The starting design is an 88-residue minibinder that lays two helices and a loop against its target, a DUF6998 domain-containing protein from Bifidobacterium psychraerophilum. Every structure and binding outcome here is a computer prediction, with nothing measured.

Target sequence: MTDLSLFSVRELLRLRSEIASAFRERGLARTNTSLLGELSEKIVQSARGGDLARASQKAFDVIDRDGCRIQVKSTSSANAADFFSFSSFDFDIAVMLSFDPVSFDMTWASEMTSQELREASYYDRGLKTYDISHSKARKLGTDVTVEMRVSYDAL

Starting binder sequence: MEEVTELKSAEQVSEREARLVVRMRDDSGRERERIITVELREDSEEDRERLARFMRMLLDQGLSADHAQDYYEAFSESPGFTVTVRPA

In silico complex, binder last:
């Protein structure tokens, strides 16, 4: 019996990803990974203090110690041409976390204000989302990688 | 190093290849007309969709130099794509 309590958070994420891949290879599942998103919210909440938003709150995920409303996005894509998508900008800042799809090491983290995102995003009328490429989010945002890695490693 | 200052045209020539005709400025401020070509290295449905989605964004938002710069940088940083810049 494998003792999962001995695994680090990133080791657990890697194992989960391998299991999901096995199900997809068998045609039994499509990717549906809300866990990385939930962990990312915890990473940001721990780094900035404060509380996770109530489950009914759809516009942001974390309220920091100063009352700042934070939307959290995460990706395990290696492709800089992929997009983060926002349904609204009803938050003060967004923090975007990128993870290596194999190791689940955090590769970068970027912070942007809702104003910066509104100005940099493209509206997709078909999906009714505001999209920003991973490349552009990384380039234009404030680099918060070290801070978020410290929080990630402390989980 | 070169910065896109104008997007003159954008065309997806196949499911695997797109071309932008742009003006670019180098470090000395000299502007030249270039063709930026993005091609898939390996044929995959996911990469075809990435190219098509980004091209749709460029065409729907008007011929913006800013969007062309984003396109150039994003695909240059992406595995699975080859980006070339050639004289027009």
């Amino acid at each position: 019996m494998t003792d999962l309590s001995l695994f680090s958070v990133r080791e657990l994420l890697r194992l989960r990803s391998e299991i999901a891949s096995a199900f997809r290879e068998r045609g039994l599942a499509r990717t549906n990974t809300s866990l990385l998103g939930e962990l990312s919210e915890k990473i940001v909440q721990s780094a900035r203090g404060g509380d996770l938003a109530r489950a009914s709150q759809k516009a942001f995920d974390v309220i920091d110690r100063d009352g700042c409303r934070i939307q959290v996005k995460s990706t395990s894509s290696a492709n800089a041409a992929d997009f983060f998508s926002f349904s609204s900008f009803d938050f003060d800042i967004a923090v975007m976390l990128s993870f290596d799809p194999v190791s689940f090491d955090m590769t970068w983290a970027s912070e942007m204000t809702s104003q910066e995102l509104r100005e940099a995003s493209y509206y997709d009328r078909g999906l009714k989302t505001y999209d920003i490429s991973h490349s552009k989010a990384r380039k234009l945002g404030t680099d918060v990688t070290v801070e978020m890695r410290v929080s990630y490693d402390a989980l | 190093m070169e910065e896109v200052t104008e997007l003159k045209s954008a065309e997806q020539v196949s499911e695997r290849e797109a071309r932008l005709v742009v003006r670019m400025r180098d470090d000395s401020g000299r502007e030249r007309e270039r063709i930026i070509t993005v091609e898939l290295r390996e044929d995959s449905e996911e990469d075809r969709e990435r190219l098509a989605r980004f091209m749709r964004m460029l065409l729907d938002q008007g011929l913006s130099a800013d969007h062309a710069q984003d396109y150039y940088e994003a695909f240059s940083e992406s595995p699975g794509f080859t980006v070339t810049v050639r004289p027009a």

The binder's first helix, from R50 to Q61, lies across the target's strand residues F83, Y122 and S133 and pairs its arginines with the target's D82, D124 and D131. On the second helix, binder D66, D70 and E73 face target K136 and K139. The binder's S78 and P79 meet a target loop running from A78 to A81. Each round mutates the best binder so far, called the baseline.

Does R53K weaken or strengthen the binder's grip on the target? It is predicted to strengthen it, and it becomes part of the baseline. Like the arginine, this first-helix lysine rests against target F83 and forms a salt bridge with target D131. Nearby, binder M57 gains contact with D131. The slimmer lysine may leave its neighbor more room while keeping the positive charge, though the contacts change too little to be sure.

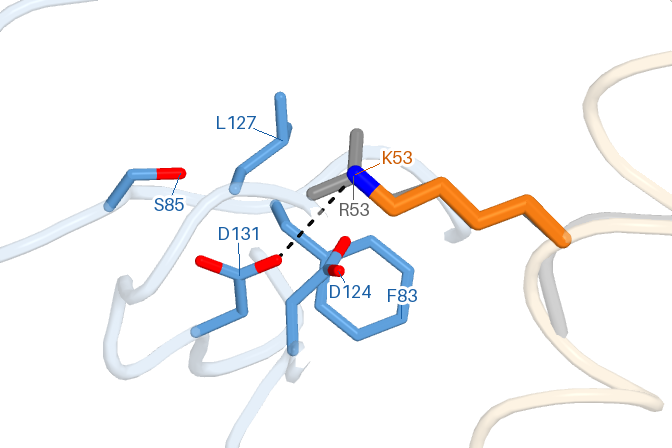
R53K beside target F83, D124 and D131, with the old side chain in gray, the new one in orange and target residues in blue. Each close-up shows one of several predicted models, with close polar atoms joined by dashes; the text counts only contacts that most of the models share.

Would F54Y make the binder worse at binding or better? Far worse, according to the prediction. In the first helix, F54 nestles among target A81, F83 and S133. The tyrosine variant cannot be placed reliably on the target, so its contacts are unknown. Tyrosine adds only a hydroxyl, which suggests a snug site with no room or partner for that polar group.

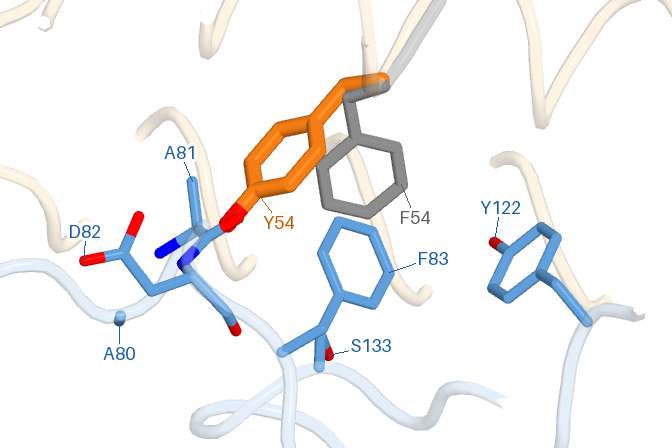
F54Y laid onto the earlier design's pose, near target A81, F83, Y122 and S133.

Is M57V an upgrade over the baseline? No, it is modelled as a large downgrade. The methionine stretches from the first helix to target Y122, D124 and D131, whereas valine reaches only Y122. Binder K53 gains a salt bridge with target D124, but binder P79 loses its hold on the target loop. A short, branched side chain probably cannot cover the surface that a long, flexible one does.

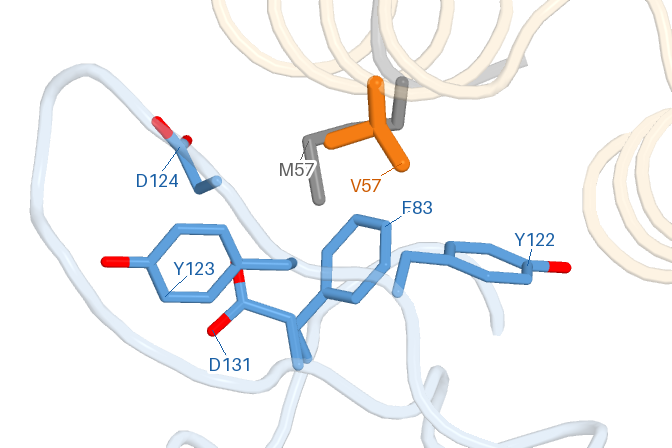
M57V with target F83, Y122, D124 and D131.

Does R50Y loosen or tighten the grip? It is expected to loosen it greatly. Tyrosine keeps this first-helix position in touch with target N79 and D82, but the salt bridge to D82 becomes a hydrogen bond. The binder's E46 now sits close to D82, negative against negative, and binder F54 and M57 lose some contacts. The arginine's charge likely both holds D82 and offsets the acid nearby.

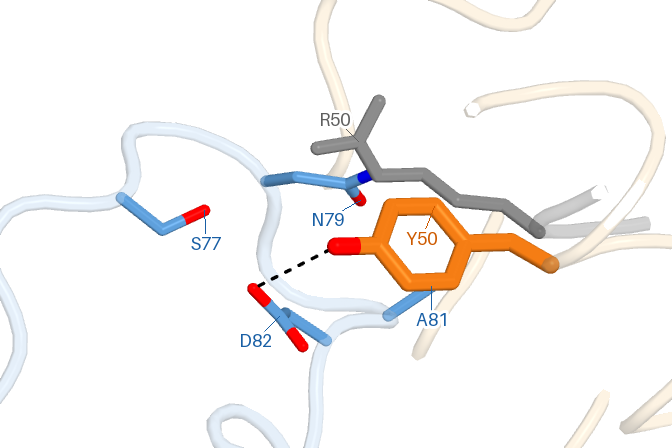
R50Y with target N79, A81 and D82.

Would L58E leave the binder worse or better at binding? Worse, in the model. This first-helix leucine only grazes target Y122, and the glutamate makes no lasting contact with the target. Around it, binder F54 loses target S133, and binder M57 trades target D124 and D131 for F83. The leucine may support the interface from behind, a job poorly suited to a charged group.

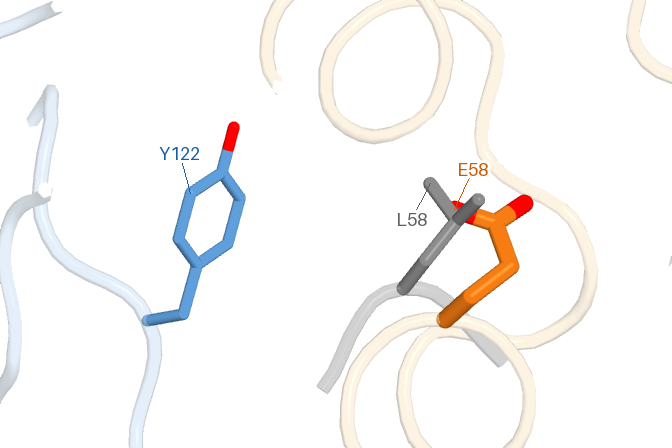
L58E near target Y122.

Is P79G an upgrade on the baseline? No, the prediction is a steep downgrade. The proline in the binder's loop leans against target A78 and N79, and glycine keeps neither contact. Binder S78 also gives up its hydrogen bonds to the backbone of target A80 and A81, bonding to N79 instead. Proline's ring restricts the backbone, so it plausibly holds its neighbor in position as well as supplying a nonpolar surface.

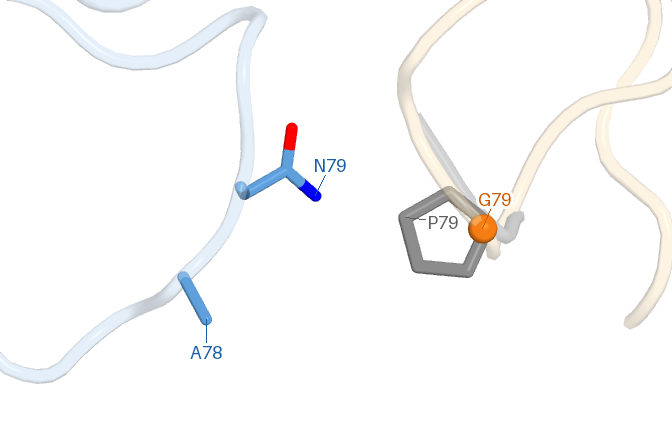
P79G with target A78 and N79.

Does D60N weaken or strengthen the grip? Neither: the computed grip is essentially unchanged, and the baseline keeps D60. At this first-helix position, neither aspartate nor asparagine touches the target consistently, so removing the charge seems to matter little.

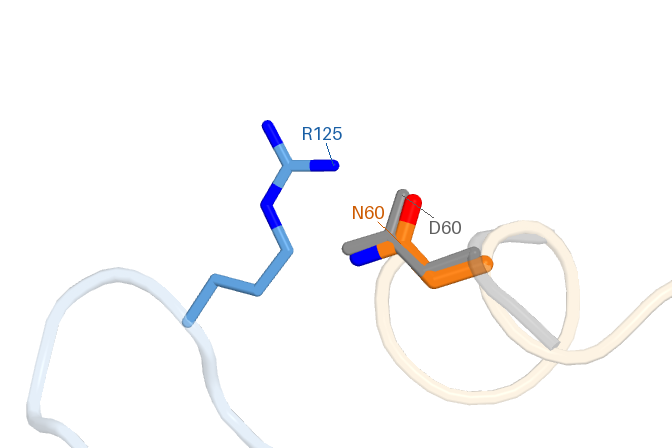
D60N near target R125.

Would P79D make binding worse or better? Much worse, as predicted. Aspartate loses the proline's contacts with target A78 and N79 and finds no stable replacement. Binder S78 again switches to target N79 and loses its bond to the A80 backbone. With glycine and aspartate faring alike, the likely cause is the missing proline ring.

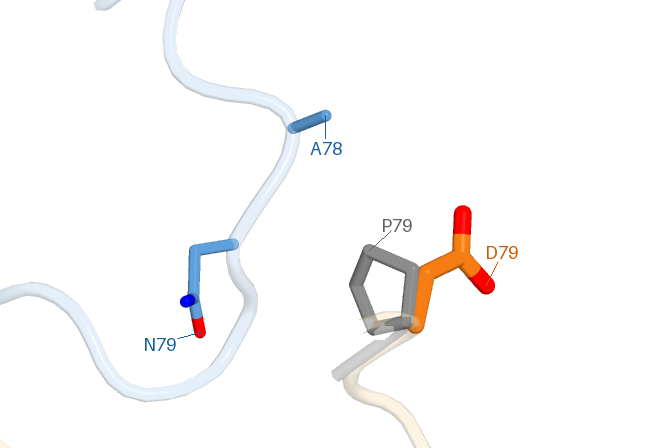
P79D with target A78 and N79.

Is D70I an upgrade over the baseline? No, it is a major predicted downgrade. From the second helix, D70 hydrogen-bonds to target Y122 and S133 and lies against K136. The model finds no dependable placement for the isoleucine variant. An isoleucine side chain cannot accept hydrogen bonds, so it would presumably leave both target hydroxyls without their partner and put a greasy group beside a positive charge.

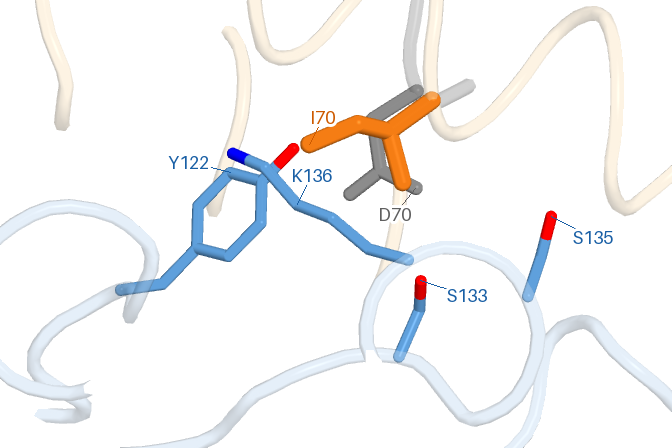
D70I laid onto the earlier design's pose, near target Y122, S133, S135 and K136.

Does D60Q loosen or tighten the binder's hold? Neither, as the modelled hold stays about the same, and D60 remains. Where aspartate has no regular contact, the longer glutamine just brushes target Y123, D124 and R125, while binder M57 loses target D131. Together with D60N, this suggests a rim position that contributes little.

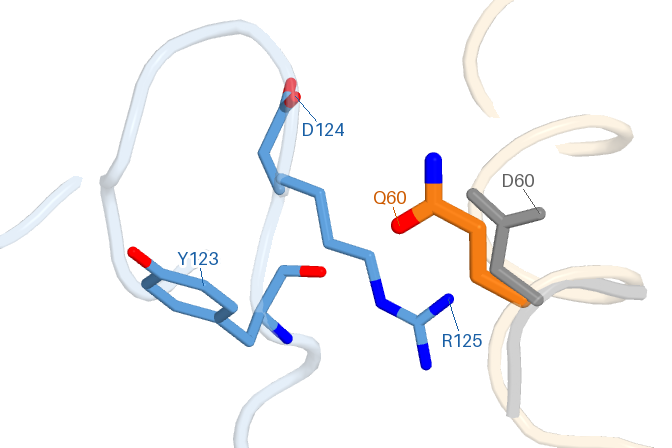
D60Q with target Y123, D124 and R125.

Would E77I make the binder worse or better at binding? Neither, by the prediction, so the baseline stands. The glutamate at the end of the second helix hydrogen-bonds to target S135. Isoleucine drops that bond and settles against target A80, while binder S78 and P79 gain hydrogen bonds to target N79. The gains may offset the loss, or the bond to S135 may simply be worth little.

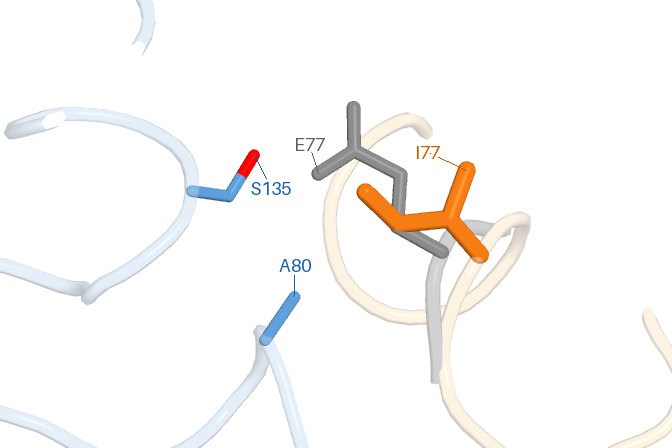
E77I with target A80 and S135.

Is Q61N an upgrade over the baseline? Yes, it is a predicted upgrade, and it joins R53K in the baseline. On the first helix, Q61 rests against target Y122, though the current baseline lacks the hydrogen bond it made to the target's Y123 backbone in the starting design. Asparagine keeps the Y122 contact and makes that bond, while binder M57 shifts from target D131 to F83. One carbon shorter, asparagine probably presents its amide at a better distance and has less flexibility to give up.

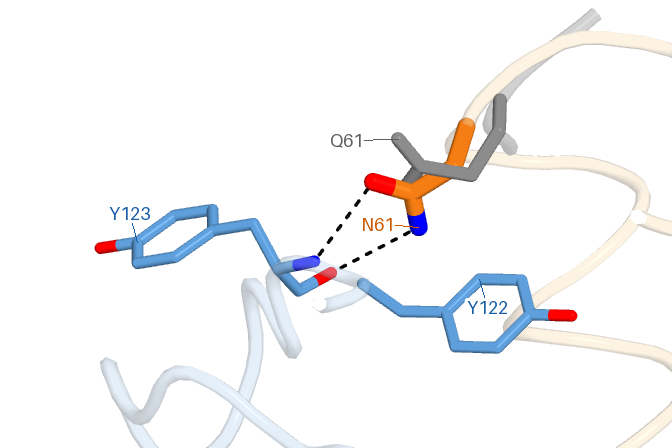
Q61N with target Y122 and Y123.

Does M57I weaken or strengthen the grip? It is computed to weaken it, so methionine stays. In the new baseline, M57 touches target F83, Y122 and D124. Isoleucine keeps the first two and swaps D124 for D131, but binder F54 loses target Y122 and binder S78 loses its packing against target N79. As with valine, branching close to the backbone may fit this spot less well than a flexible chain. Isoleucine's extra reach could explain its smaller penalty, although the two are judged against different baselines.

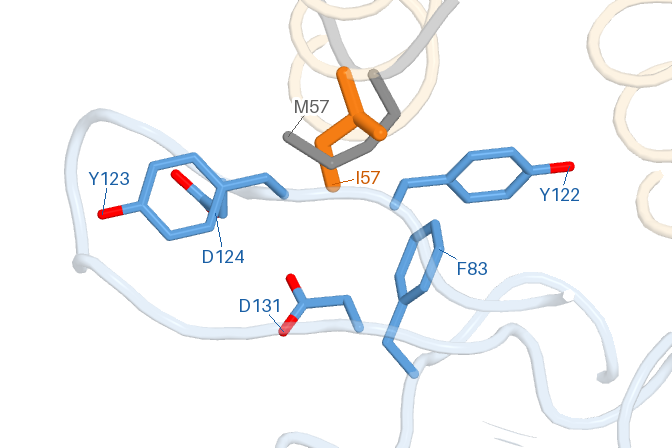
M57I with target F83, Y122, D124 and D131.

Would E77D make binding worse or better? Neither is expected, and E77 is kept. In this baseline the glutamate touches target A80 and hydrogen-bonds to target S135, while the shorter aspartate only skims A78 and A80. Since both aspartate and isoleucine forgo the S135 bond at no clear cost, that bond appears dispensable.

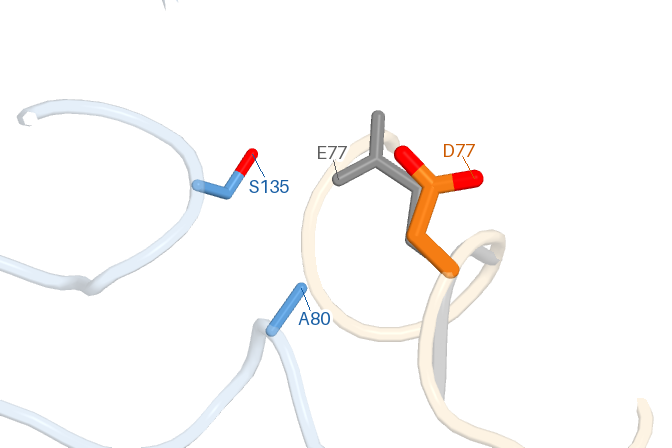
E77D with target A80 and S135.

Is E73L an upgrade on the baseline? No, the model makes it a severe downgrade. On the second helix, E73 lies along target K139 and forms a salt bridge with it. Leucine has only glancing contact with target S135 and K139. It can neither pair with the lysine's charge nor, apparently, make up for that through packing.

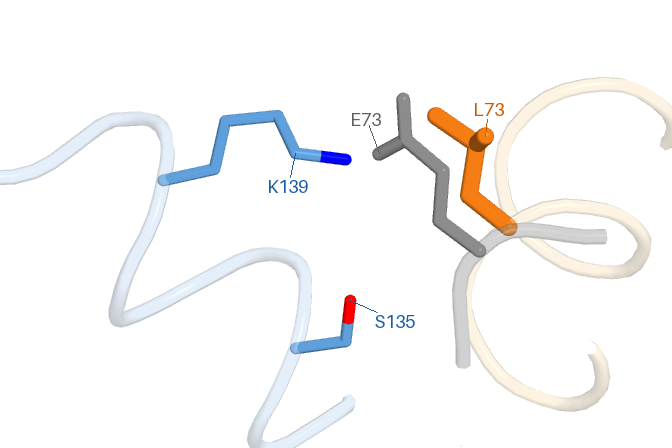
E73L with target S135 and K139.

The best design overall is R53K/Q61N. It is predicted to bind far better than the starting design, and its interface is modelled with confidence.

Final binder sequence: MEEVTELKSAEQVSEREARLVVRMRDDSGRERERIITVELREDSEEDRERLAKFMRMLLDNGLSADHAQDYYEAFSESPGFTVTVRPA

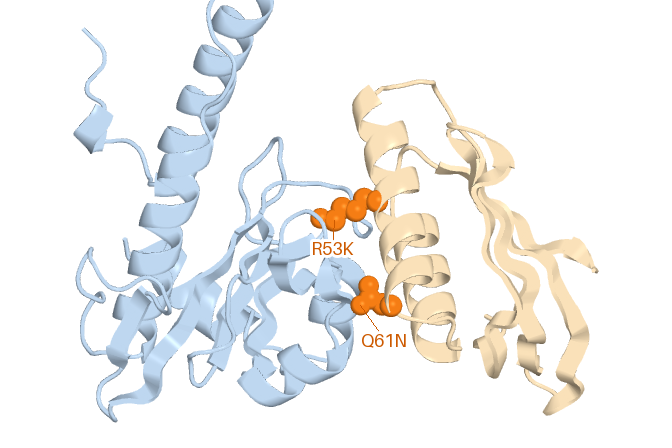
The whole final complex, with the target in pale blue, the binder in pale orange and the side chains that differ from the start as orange spheres.

Against this target, the predictions favor a closely fitted nonpolar center. That means phenylalanine at binder position 54, among target A81, F83, Y122 and S133, and flexible methionine at 57, across target F83, Y122 and D124. Leucine at 58 seems to support them. Avoid a hydroxyl at 54, valine or isoleucine at 57, and an acid at 58.

Around that center, the predictions favor complementary charges and well-placed hydrogen bonds. The binder's first helix should offer arginine at 50 for target D82, lysine at 53 for target D124 and D131, and asparagine at 61 for the target's Y123 backbone. Its second helix should offer aspartate at 70 for target Y122 and S133, and glutamate at 73 for target K139. Avoid trading the charges at 50, 70 or 73 for aromatic or greasy side chains.

In the binder's loop, the predictions favor proline at 79, which meets target A78 and N79 and appears to steady binder S78 against the target backbone. Binder positions 60 and 77 tolerate the substitutions tried, with no predicted gain. Both favored mutations keep a side chain's chemistry while trimming its size, but similarity alone is no guarantee, as F54Y shows.